Mutations in a minibinder designed against a Spirochaetaceae thioredoxin

The starting design was a 63-residue helical minibinder modelled against the C-terminal helix of a Spirochaetaceae thiol reductase thioredoxin. All structures and outcomes here are computed, and experiments might show different effects.

Target: MISLKNLEEAERLISENPMALLYLSRPDCGVCTAIRPKVEGLLKEYPRIRAGYVDLDQIPEAAGRFSVYTIPAILVYAEGKETVREARYISLDDLETRIARPYRFLFS

Starting binder: SLRPAREIVARGGPLSRADRDQVFRAVRALARRDAAAEGRSSITEAVAEDYFRDFVETFPPPQ

This is the structural model for those sequences.
């Protein structure tokens, strides 16, 4: 998962890849720290998803741009279109269910 | 590959009968492969329709 430096890099990740994932977090979020390795473990099964980490302390404008009001948050895009939005109480099983079919459509 | 079906949907507008049938054949084949990987021998028409709907909704129309 690559750490994004600014909002423009997040927008390029979405627009330049068939499938992209944003993980929005803050360094002082204990739940975010606990969930991150589980998300990275899931992404190993979906290697064609380009994943970026958004630190909301570093990029505070991302909260407004992506309408993210609670963390951790996960947004998934397929061909530039948001197809998944999970926040606060993230279920990895539900996340996998929602990404699997678009992934199969794009990369099968 | 689903690329030909993706290209059809990406053109936008109403799908001709031939285009719809081509897209449906591609997504049904994928749905059957997914079912087989999960140990199922067949799929229902509802599952095939679900794949088709999700496929069309996944790819935005052209600008």

Binder L2 (helix 1), L30 (helix 2), and Y51, D54, F55 and F59 (helix 3) surrounded target F105. Binder D34 formed a salt bridge with target R104, as did binder D50 and D54 with target R101. Each variant was compared with its parent, the best design so far. Below, target residues are labelled as such; all others are the binder's.

1. R6I replaced an arginine hydrogen-bonded to the backbone of target L106, and L30F a leucine lying against target R104 and F105. Predicted affinity increased, and both mutations were kept. I6 met target E79 and L106, while F30 held the leucine's contacts and reached target S108. R3 also gained a salt bridge to target E79, and T58 a contact with target P102. Fuller nonpolar packing may have helped, though neither mutation was tested alone.

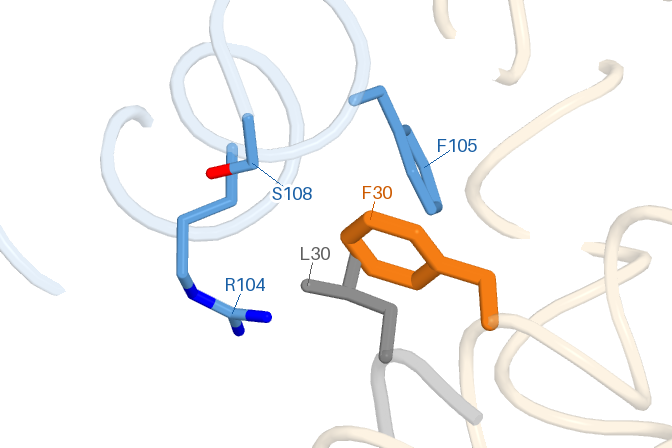
L30F beside target R104, F105 and S108, with the old side chain gray, the new one orange and target residues blue. Dashes in these pictures mark polar contacts in a single prediction; some don't hold up in repeat predictions, and the text doesn't count them.

2. D34G and D50E altered the aspartates paired with target R104 and R101, respectively. The variant was far less likely to bind, by the model, and could not be placed reliably. Glycine removes a charge and favors helix fraying, which may have mattered more than lengthening the other acid.

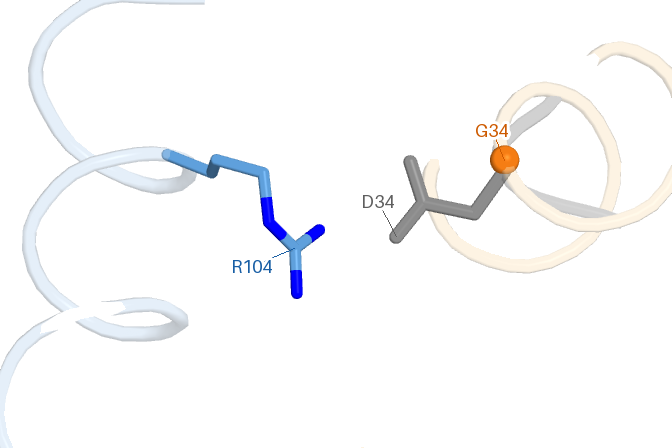
D34G near target R104, with the variant laid onto the parent's pose.

3. I6L and F59L changed residues touching target E79 and L106; F59 also touched target F105. Predicted affinity decreased, and the binding position became uncertain. Both sites stayed hydrophobic, suggesting that shape mattered as well.

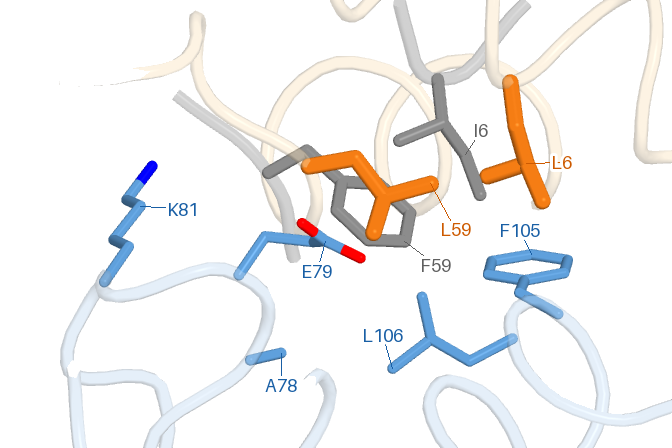
F59L and I6L with target A78, E79, K81, F105 and L106.

4. D34E lengthened the acid paired with target R104, and E57D shortened a residue whose backbone hydrogen-bonded to target K81. The pair was predicted to stabilize the complex and was carried forward. E34 kept the salt bridge and also lay along the arginine, whereas D57 only grazed target T83. Glutamate's extra reach is a plausible, though unisolated, explanation.

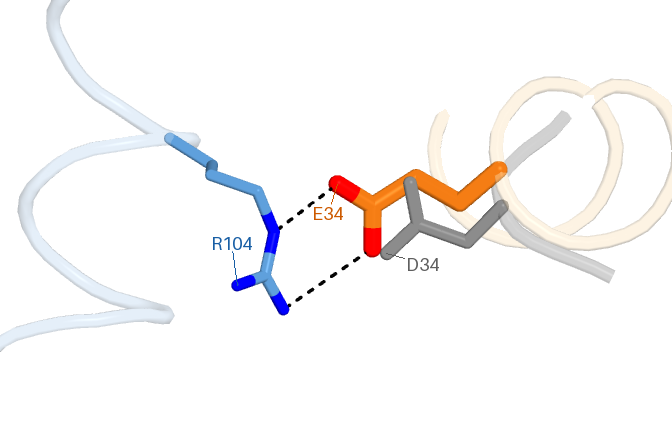
D34E beside target R104.

5. F59V shrank the residue resting on target E79, F105 and L106. Predicted affinity fell sharply. V59 made no persistent contact with the target, probably because valine was too short to fill the ring's space.

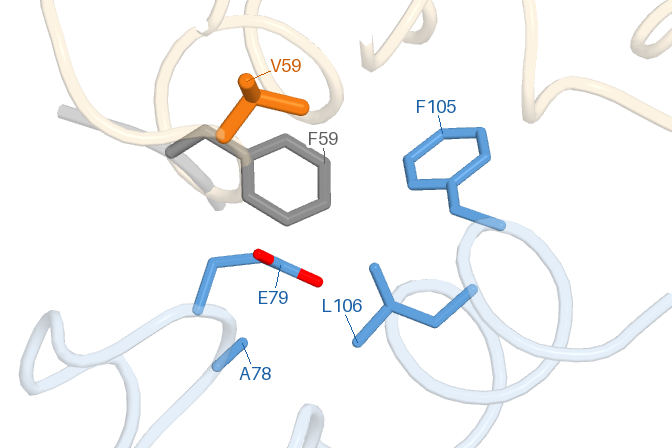
F59V with target A78, E79, F105 and L106.

6. F59I exchanged the same ring, set against target E79, F105 and L106, for isoleucine. By the model, this variant was less likely to bind. I59 reached only target E79, and a new hydrogen bond from R3 to the backbone of target L106 apparently did not compensate. The loss was smaller than with valine, consistent with a site that favors bulk.

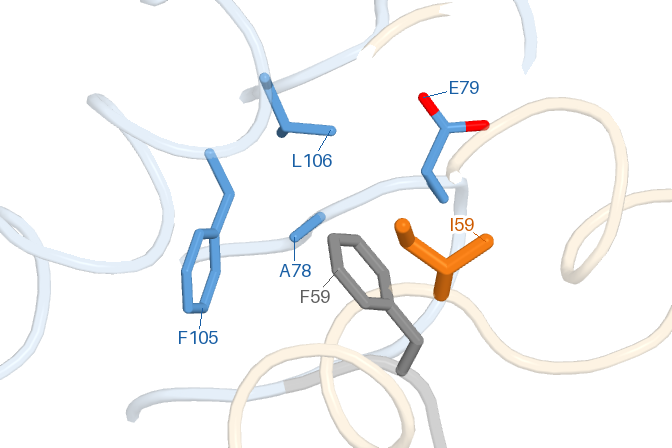
F59I with target A78, E79, F105 and L106.

7. F55M and T58V replaced residues touching target F105 and P102, respectively. Together they were predicted to destabilize the complex. Both contacts persisted, while I6 traded target E79 for target F105. The contacts do not clearly explain the decline.

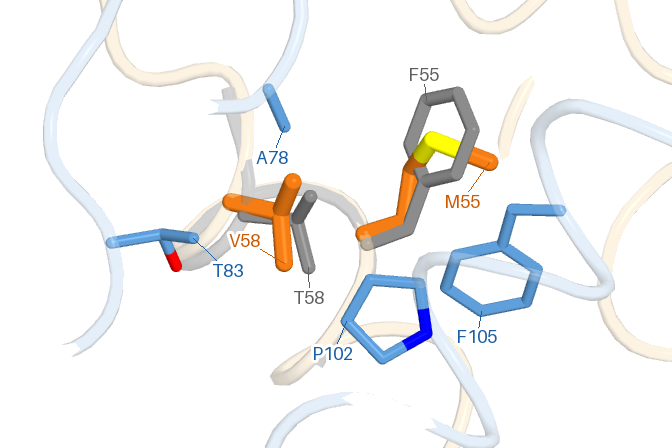
T58V and F55M with target A78, T83, P102 and F105.

8. E34P removed the acid paired with target R104, and D54G an aspartate that bridged to target R101 and touched target F105. Predicted affinity dropped steeply, with no dependable arrangement of the chains. Proline lacks both the charge and a backbone amide hydrogen, so it may have cost the salt bridge and distorted helix 2.

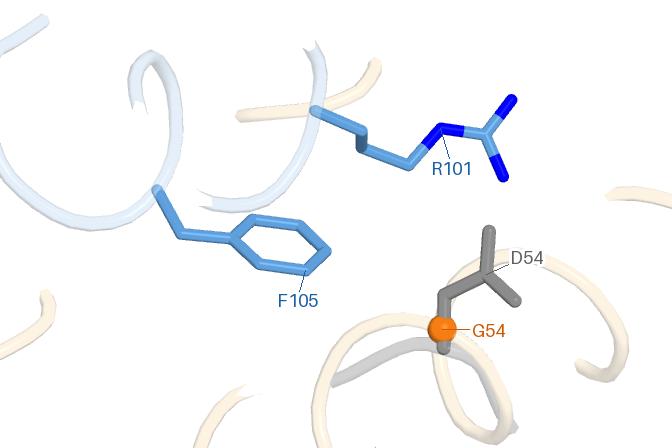
D54G near target R101 and F105, with the variant laid onto the parent's pose.

9. A10W enlarged a residue with no lasting target contact, and E34N neutralized the partner of target R104. The model made binding much less likely. The binder shifted, with W10 against target K81 and E82, and R3 hydrogen-bonded to the backbones of target S15 and E79. F30 lost target R104, and D50 and Y51 lost target R101. Either the added bulk or the missing charge could have displaced it.

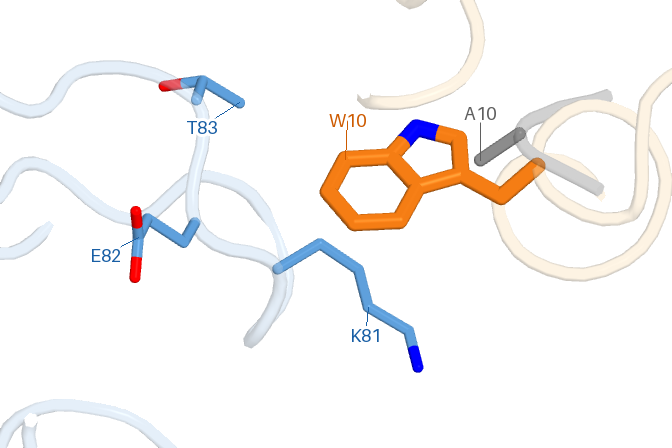
A10W with target K81, E82 and T83, with the parent binder laid onto the new pose.

10. E34L replaced the glutamate bridging to target R104, and D57N an aspartate that brushed target T83. The complex was predicted to be strongly destabilized, and its geometry was uncertain. Leucine suits a helix but cannot form a salt bridge, so the lost charge at 34 was the likelier cause.

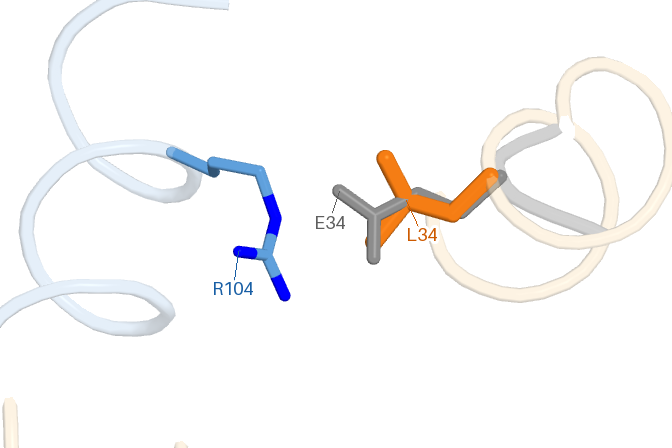
E34L near target R104, with the variant laid onto the parent's pose.

11. F30Y and F55Y added hydroxyls to two rings touching target F105; F30 also met target R104 and S108. A large decrease in predicted affinity followed, without a trustworthy placement. Burying an unpaired hydroxyl is costly, and either site may have lacked room or a partner for one.

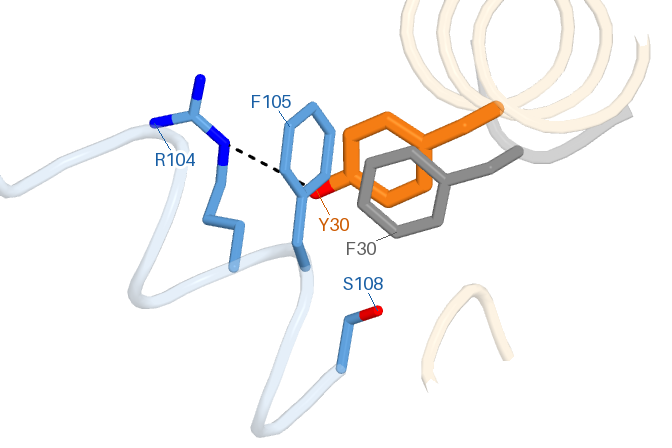
F30Y beside target R104, F105 and S108.

12. Y51G removed a ring lying against target R101 and F105, and F55M replaced another against target F105. The variant was much less likely to bind, by the model, which found no convincing orientation. F55M had accompanied a milder loss in variant 7, so the cavity and helix flexibility introduced by glycine probably contributed.

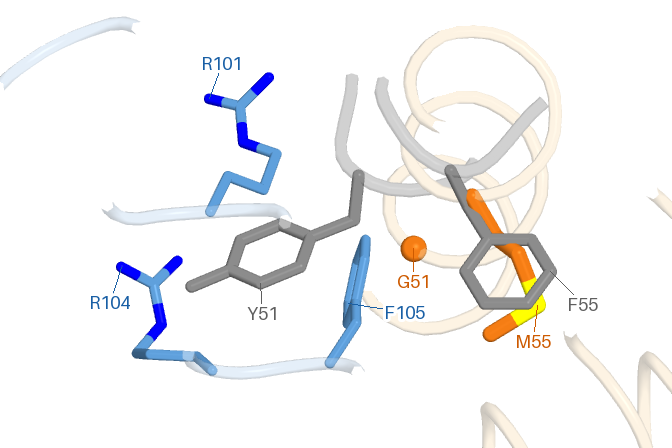
Y51G and F55M with target R101, R104 and F105.

13. A10K placed a long basic side chain where alanine had made no regular contact. Predicted affinity increased, and this variant became the parent. K10 lay against target E79 and formed a salt bridge with it, which apparently outweighed the new proximity of the binder's acidic E7 to that glutamate.

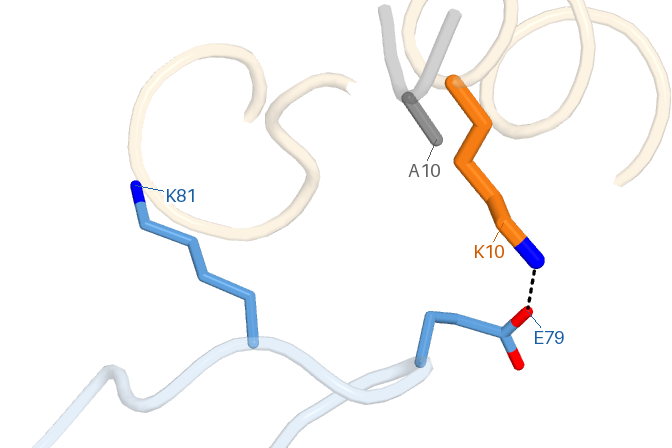
A10K with target E79 and K81.

14. L2W enlarged a leucine touching target F105, and F30E replaced the ring against target R104, F105 and S108. These were predicted to destabilize the complex greatly, and no reliable placement emerged. Glutamate might pair with an arginine, but it probably suited the neighboring target F105 poorly; tryptophan may also have crowded the site.

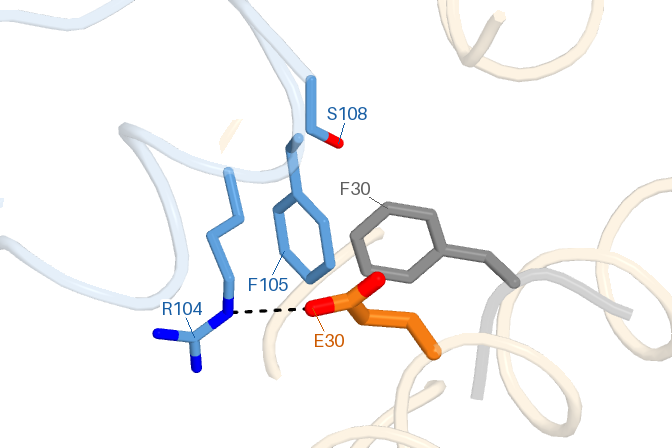
F30E beside target R104, F105 and S108.

15. L2Y and F59N changed two residues contacting target F105, with F59 also spanning target E79 and L106. Predicted affinity was far lower, and the binder's position was unresolved. A small polar residue at 59 presumably lost the ring's packing, as valine had, leaving the effect of L2Y unknown.

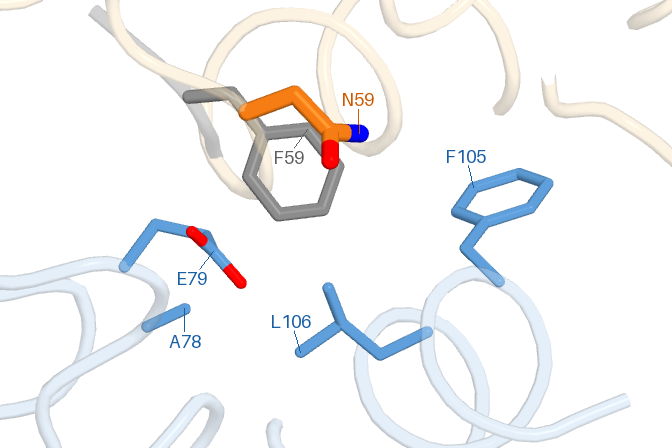
F59N with target A78, E79, F105 and L106.

16. P60S replaced a proline that leaned on target K81 from the loop after helix 3. By the model, the variant was more likely to bind, and it was kept. The S60 backbone hydrogen-bonded to target K81, perhaps because removing proline's ring let the loop adjust toward that strand.

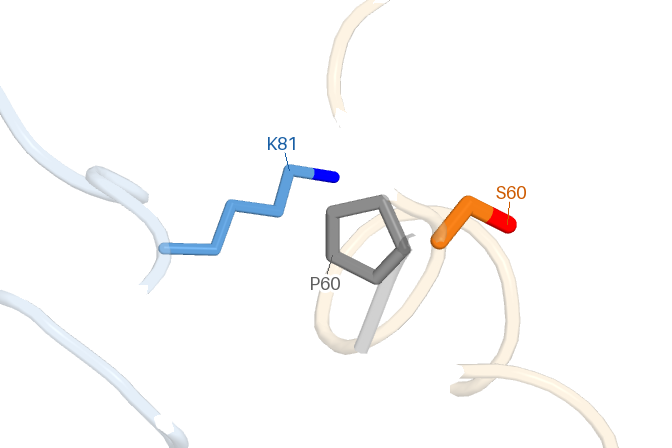
P60S beside target K81.

17. D54G, now alone, removed the aspartate that bridged to target R101 and touched target F105. Predicted affinity was essentially unchanged, and the parent was retained. G54 only skimmed target F105, so the aspartate appeared dispensable, possibly because D50 also paired with target R101. This points toward E34P as the main problem in variant 8, although the parents differed.

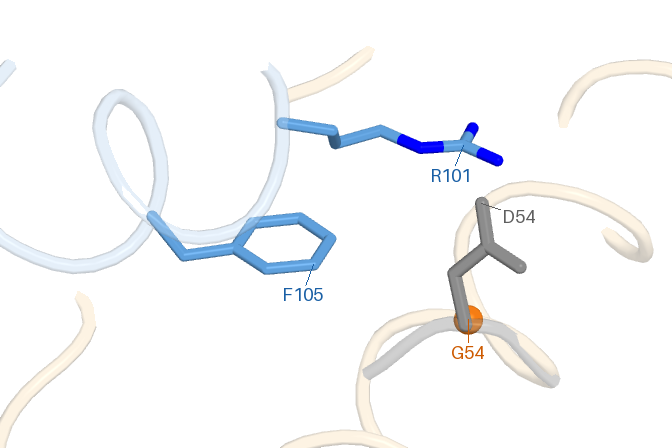
D54G with target R101 and F105.

The best design was variant 16, carrying R6I, A10K, L30F, D34E, E57D and P60S. Its interface was modelled with confidence, and its predicted affinity was far above that of the starting design.

Final binder: SLRPAIEIVKRGGPLSRADRDQVFRAVRAFARREAAAEGRSSITEAVAEDYFRDFVDTFSPPQ

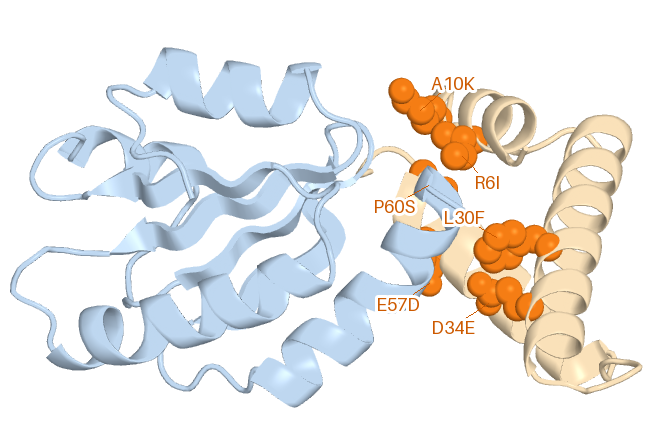
The final complex, with the target pale blue, the binder pale orange and side chains that differ from the start shown as orange spheres.

For this target, the predictions favored a nonpolar enclosure around target F105, built from binder L2, F30, Y51, F55 and F59. The evidence was clearest at 59, where phenylalanine outperformed smaller aliphatic residues; the other positions were changed only in pairs. Around this core they favored complementary charges, with glutamate at 34 facing target R104 and lysine at 10 facing target E79. D50 remained paired with target R101, whereas D54 was expendable. Isoleucine at 6 was part of a favorable pair, and serine at 60 was preferred to proline, with its backbone meeting target K81. The changes to avoid, by these predictions, were shrinking the core rings, making them more polar, and removing the acid at 34, which accompanied a large loss every time.